Side-chain requirements of a nanobody designed against a bacterial pyrophosphokinase

A tyrosine on one strand of the target stood at the centre of the modelled site, surrounded by side chains from CDR1 and CDR2 of a 117-residue nanobody. The target was 2-amino-4-hydroxy-6-hydroxymethyldihydropteridine pyrophosphokinase from Alphaproteobacteria, an enzyme of folate biosynthesis. All structures and binding outcomes described here were computed, and none was tested by experiment.

Target sequence: MYKLIYLGIGSNLNGKDNETPLQNCKKAIIELKKNINVSKISSWYKSEPVPVSNQPWFINCVVEINTNKSPLDLLDLVLSIEENFGRMRKKRNEARIIDIDIIDYKKKVIYERNKLITPHPRMHERSFVLLPFKELYPKWVHPIEKKGLQELIDNLTDKQKILKIGKK

Starting nanobody: EVQLVESGGGLVQPGRSLTLSCAASGFTFRYYVMGWYRQAPGKQRELVAAIYYTLTNYADSVKGRFTISRDNAKNSIYLQMNSLRPEDTALYYCAASTNPYFEDAYWGQGTQVTVSS

A model of the two together, with the target as the first chain:
């Protein structure tokens, strides 16, 4: 039960050769599959940037993975995939080619200085995480908040626009 | 508006203790990694201690002497500094971030700790 891991995947810029944000996300999943088992993929969502800005809208999904990689080894894999897309990290909400976050690692609260926090510390305010995550694990309960995904969704206070645009 | 207000700094003799406090407002406190950084003259700012939920991390130079704690009801963190040394002399900053790197962190104005005879 608690052996499963959830990653958030998002893009809001065209990649190399004008690949669309959706194509970037699909390529990221292909790269993940070369290294780890990806057992479920949520629907795709299109969402307004958080916080609201003049950045392009994001394409997002959540994936369920199964791996024996440690949290830090998984982080290293995720970062290497982002780097191959030409990721540029300047500020947290700036436009990016691809962003892959570890959302939940086996329901563990993890803090590794300068490396990793799980569950993702901003997931509770992000409809583009909560909605697709609920598709994959509707009974998930946040280990700090002790709240389910629907309650976290109901507690969202911003008016971010978000549209489900399909699967695969 | 986010605010981080440090207090509790001062002049103290070596071997003595101080407690620093940081009161936070303007964000949902429990979701943030909170930390103490310090900067001595001519040196780069360095992490002293950080806390997320119940998990703590310390610089090697302060392990066993300093203790970070948090009180979510008061939106505050504290740094208990025991067995103070002259090399602990620095401006101590409270910091808050939603990432483990303190990227784009909120920073307080700092409180001075001076350890000298």

Residues were numbered sequentially along each chain, without an antibody scheme. The central tyrosine, Y111, formed a hydrophobic patch with target V109, I117 and I144, bordered by the charged R113 and E145. Each candidate carried one swap, chosen by a script, in the parent sequence, meaning the best design at that point. Only swaps predicted to improve binding were carried forward.

(1) The P100H variant was predicted to bind far worse than the parent sequence. In CDR3, P100 had rested against target residues N114 to I117 and shared a main-chain hydrogen bond with N114. With histidine, the nanobody could not be placed reliably on the target. The compact proline ring may have held the loop in a shape that fitted this stretch.

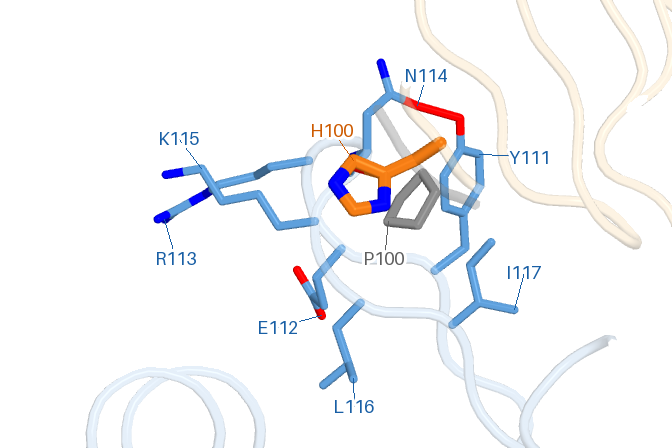
Close-up of P100H, with the old side chain in gray, the new one in orange and target residues Y111 to I117 in blue. Throughout, dashed lines are the polar contacts of just the one model drawn; the text counts only contacts that most of the models share.

(2) With Y53V in place, the target was engaged about as well as by the parent sequence in the prediction. The CDR2 tyrosine had touched target V109 and I144, whereas valine reached only I144. A smaller hydrophobic group apparently sufficed, but it offered no advantage and Y53 stayed.

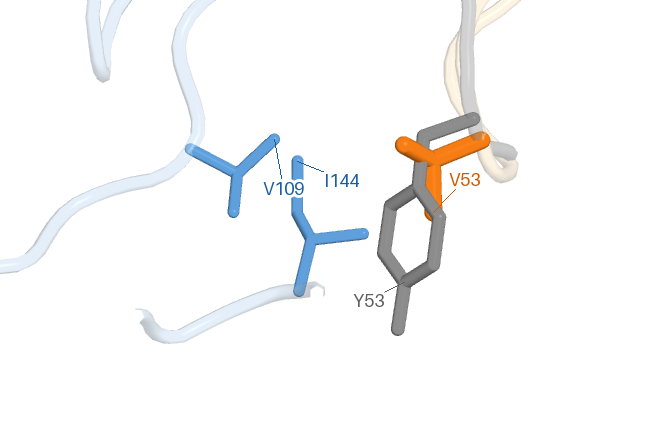
The Y53V swap beside target V109 and I144.

(3) With Y31K, predicted binding suffered severely. Y31 in CDR1 had lain against target H124 and E145, hydrogen bonding to the latter, and the lysine variant yielded no dependable bound arrangement. Although lysine could in principle pair with the glutamate, a flexible charged chain seemed a poor substitute for a flat ring.

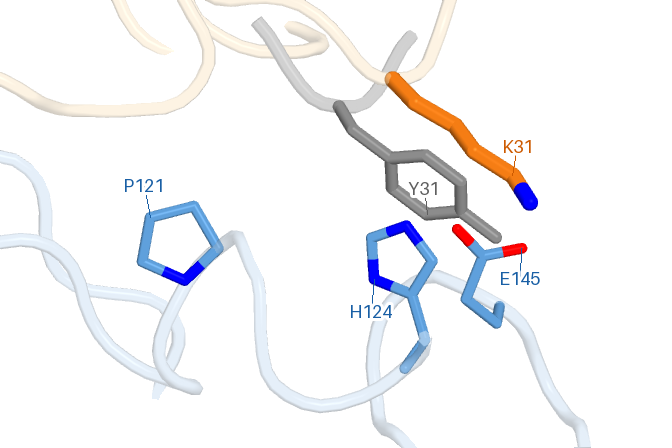
The Y31K swap with target P121, H124 and E145.

(4) The affinity of the Y101S variant was estimated to be higher than that of the parent sequence, which it replaced. The CDR3 tyrosine had contacted target N114 and K115 and hydrogen bonded to the K115 backbone. Serine only grazed N114, while binder R30 gained packing against target E145. These contacts did not readily explain the gain, though removing a bulky ring may have let the nanobody settle more comfortably.

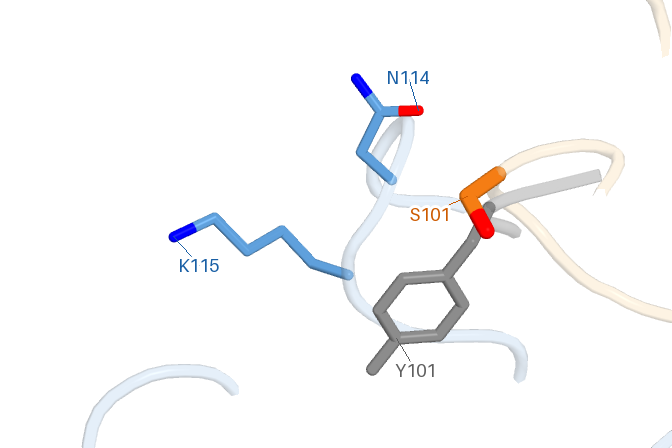
The Y101S swap beside target N114 and K115.

(5) T98Q left the computed hold on the target neither tighter nor looser. Threonine in CDR3 had sat against target P121 and R122; glutamine kept R122, lost P121 and formed a hydrogen bond to E125. The new polar contact may simply have offset the lost packing.

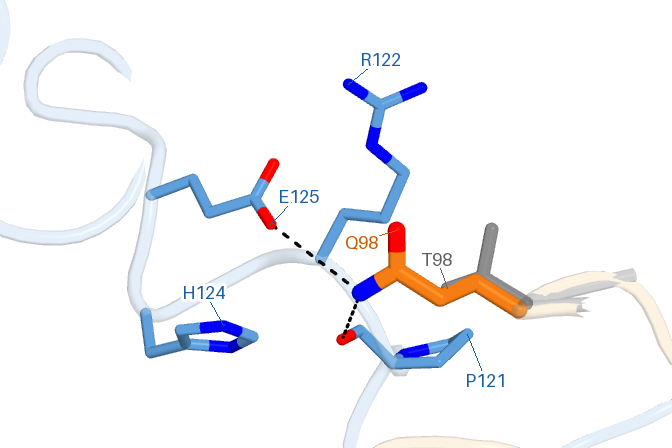
The T98Q swap with target P121, R122, H124 and E125.

(6) N57D made the nanobody bind better in the prediction and joined Y101S in the parent sequence. The CDR2 asparagine had leaned on target Y111 and R113. Aspartate gave up Y111 but formed a salt bridge with R113, and the backbone of binder Y58 gained a hydrogen bond to the same arginine. Adding a complementary charge with almost no change in size was the likely benefit.

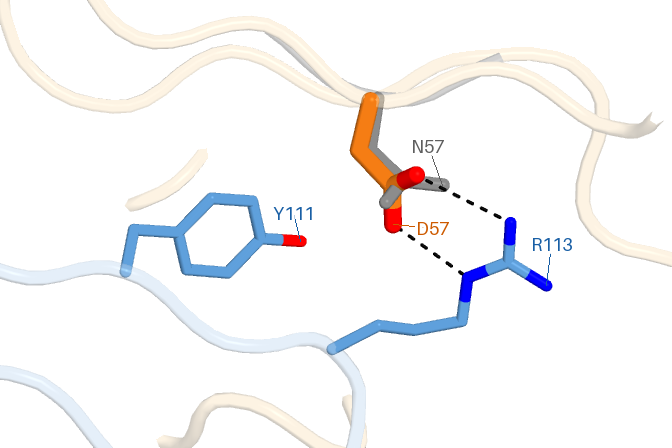
The N57D swap beside target Y111 and R113.

(7) For the T98L variant, the modelled interface was about as good as that of the parent sequence. Leucine met target P121 and R122 just as threonine had. Together with the glutamine result, this suggested a tolerant position where neither extra hydrophobicity nor a new hydrogen bond was rewarded.

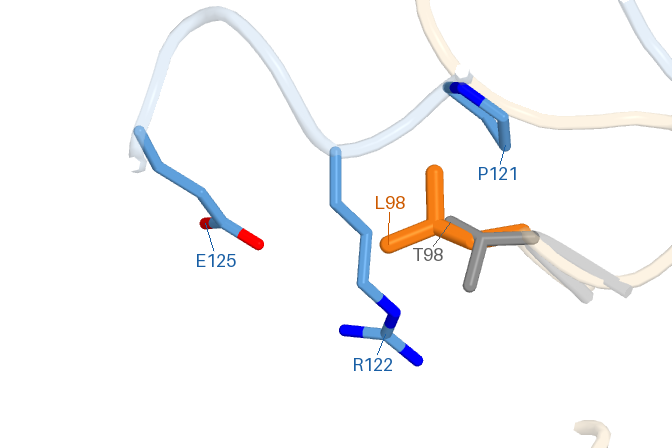
The T98L swap with target P121, R122 and E125.

(8) With Y31W in place, the target was predicted to be held about as well as before. Tryptophan preserved the packing on target H124 and E145 and extended to H142. The site thus appeared to accept a larger aromatic ring, without profiting from the added surface.

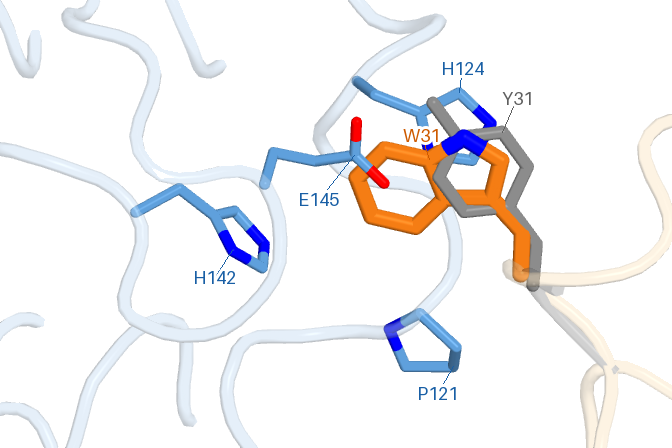
The Y31W swap with target P121, H124, H142 and E145.

(9) In the case of Y58L, computed binding was essentially unaffected. This CDR2 residue hydrogen bonded to target R113 through its backbone, and leucine did the same. A contact made by the main chain presumably depended little on the side chain attached.

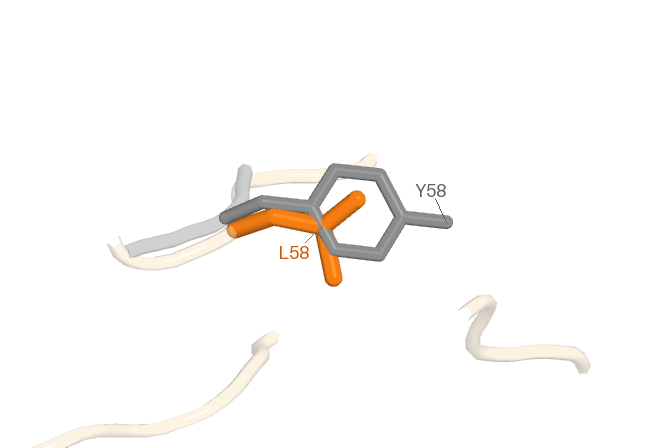
The Y58L swap, with no target residue near enough to be drawn.

(10) The affinity of the Y53G variant was estimated to be lower than that of the parent sequence. Glycine lost the contacts with target V109 and I144 and made no lasting ones in their place. Since valine had been tolerated, some hydrophobic cover for I144 seemed necessary, although greater loop flexibility could also have contributed.

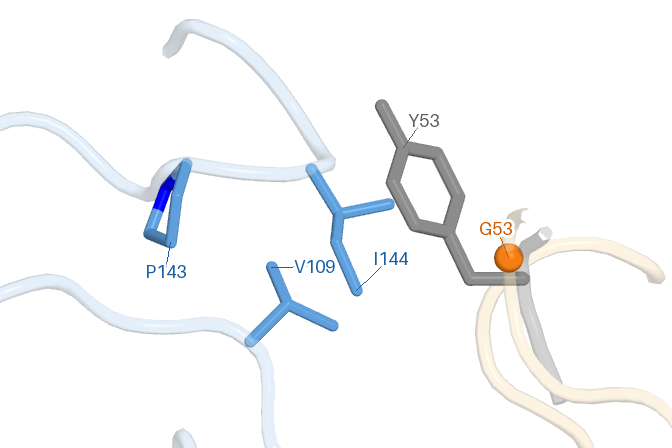
The Y53G swap with target V109, P143 and I144.

(11) Y31H neither tightened nor loosened the predicted grip appreciably. Histidine retained the packing on target H124 and E145 and made a hydrogen bond to E145, which tyrosine no longer did in this parent sequence. Binder R30, meanwhile, lost its packing on that glutamate. Once again, an aromatic ring appeared sufficient.

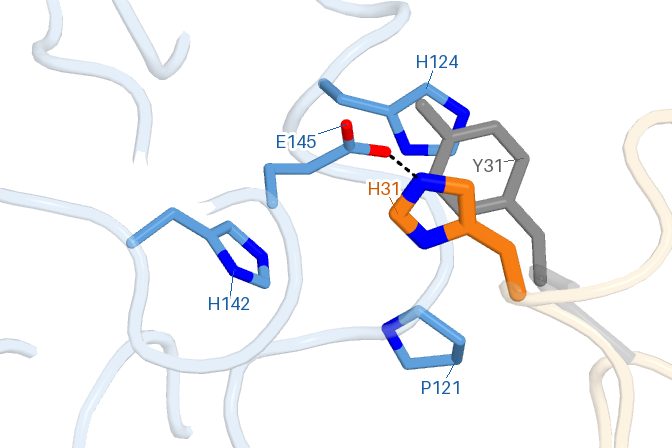
The Y31H swap with target P121, H124, H142 and E145.

(12) A50M made the nanobody bind far worse in the model. Methionine still touched target Y111, as the CDR2 alanine had, but packing was lost between binder R30 and target E145, binder L55 and target I110, and binder D57 and target R113. Such widespread losses suggested that the longer side chain lacked room and pushed the surfaces apart.

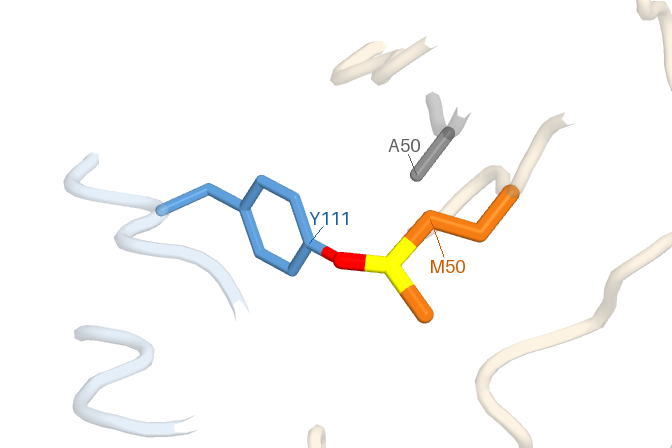
The A50M swap beside target Y111.

(13) For the R30S variant, the predicted interface was better, and this candidate became the parent sequence. The CDR1 arginine had packed against target E145 and formed a salt bridge with it, but also lay near the positively charged target K147. Serine held E145 through a hydrogen bond instead. Relief of the repulsion plausibly outweighed the loss of the salt bridge.

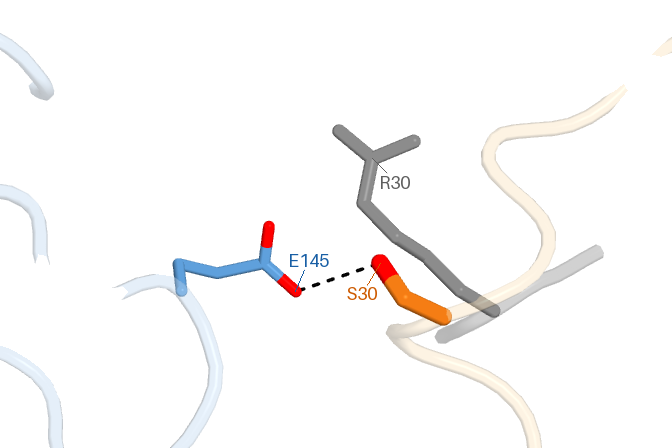
The R30S swap beside target E145.

(14) With L55V in place, modelled engagement of the target roughly matched that of the parent sequence. The CDR2 leucine had spanned target V109, I110 and Y111, whereas valine met only Y111. Binder D57 also came to rest on that tyrosine, perhaps compensating for the shorter reach.

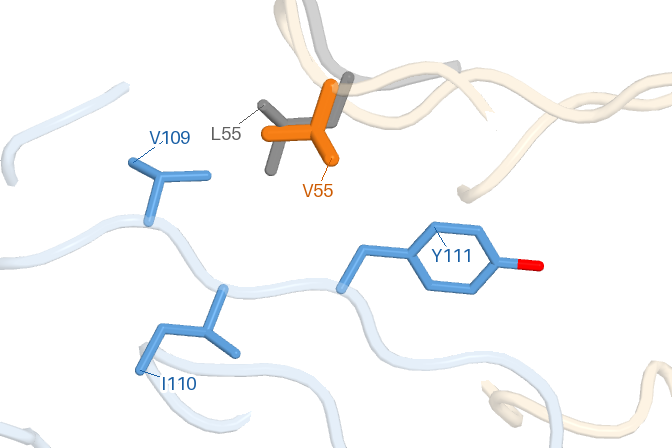
The L55V swap with target V109, I110 and Y111.

(15) As for T54K, predicted binding was little changed. Neither threonine nor lysine at this CDR2 position made persistent contact with the target, which probably explained why the added length and charge had so little effect.

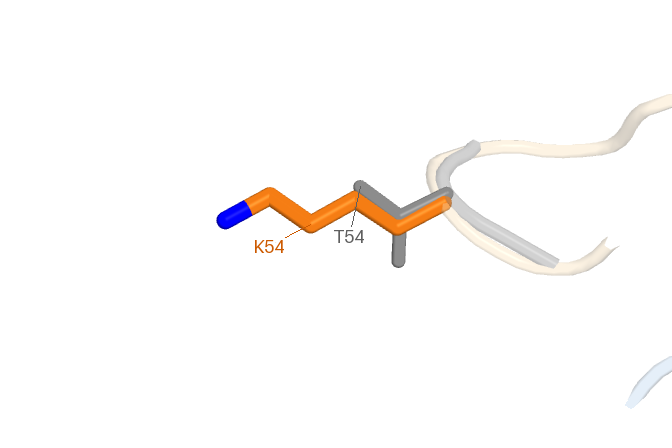
The T54K swap, with no target residue close enough to appear.

(16) The affinity of the Y31T variant was estimated to fall below that of the parent sequence. Threonine still touched target H124 and E145, so the identity of the partners did not explain the decline. With tryptophan and histidine tolerated and lysine and threonine disfavored, the simplest inference was that this position needed the broad face of a ring.

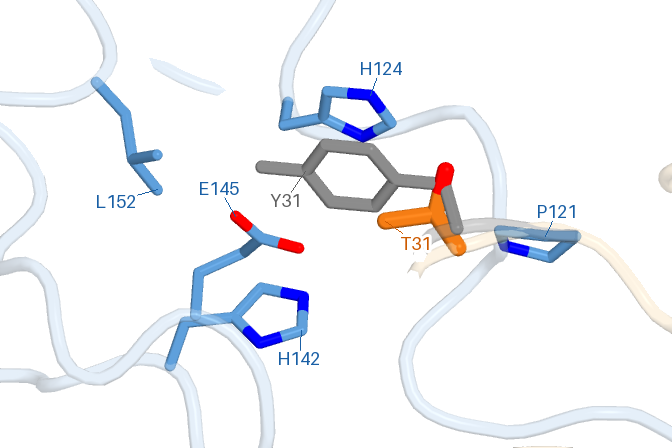
The Y31T swap with target P121, H124, H142, E145 and L152.

(17) Y52R loosened the computed hold on the target. Y52 in CDR2 had covered target V109, Y111, I117 and I144. Arginine kept Y111 and I117 and hydrogen bonded to the target backbone at T118 and P119, but abandoned V109 and I144, while binder S101 lost contact with target N114. The new polar bonds apparently could not repay the cost of exchanging a ring for a charge on a hydrophobic patch.

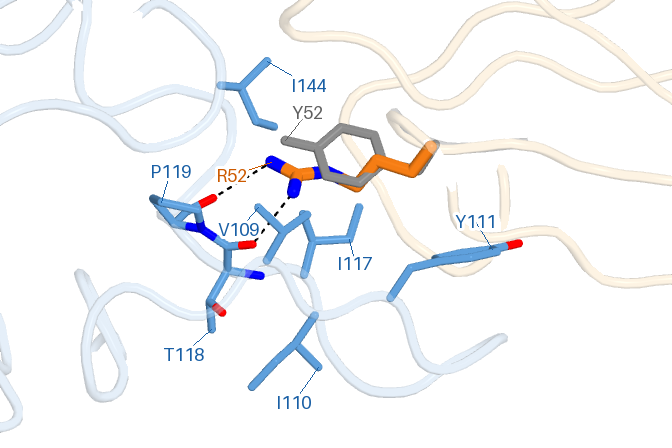
The Y52R swap with target V109, Y111, I117, T118, P119 and I144.

The best design overall was R30S/N57D/Y101S. Its interface was modelled with confidence, and it was predicted to bind far better than the starting nanobody.

Final sequence: EVQLVESGGGLVQPGRSLTLSCAASGFTFSYYVMGWYRQAPGKQRELVAAIYYTLTDYADSVKGRFTISRDNAKNSIYLQMNSLRPEDTALYYCAASTNPSFEDAYWGQGTQVTVSS

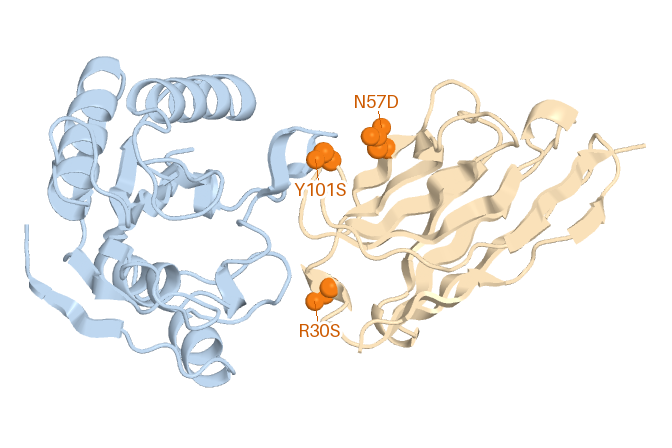
The whole final complex, with the target in pale blue, the binder in pale orange and the side chains that differ from the start as orange spheres.

Taken together, the predictions favored a binder that covered the hydrophobic patch around target Y111 with a small residue at position 50, tyrosine at 52, and hydrophobic side chains at 53 and 55, where valine was enough. Binder V33 also lay on this patch, and framework L47 against target R113, but neither was varied. Around this core, the predictions favored an aromatic ring at binder position 31 against target H124 and E145, and the retention of P100 along target N114 to I117. The gains came from small polar residues: aspartate at 57 facing target R113, serine at 30 near target E145 and K147, and serine at 101. Binder positions 54, 58 and 98 were indifferent to the swaps tried. The predictions argued against bulk at 50, glycine at 53, histidine at 100, non-aromatic residues at 31, and arginine at 30 or 52.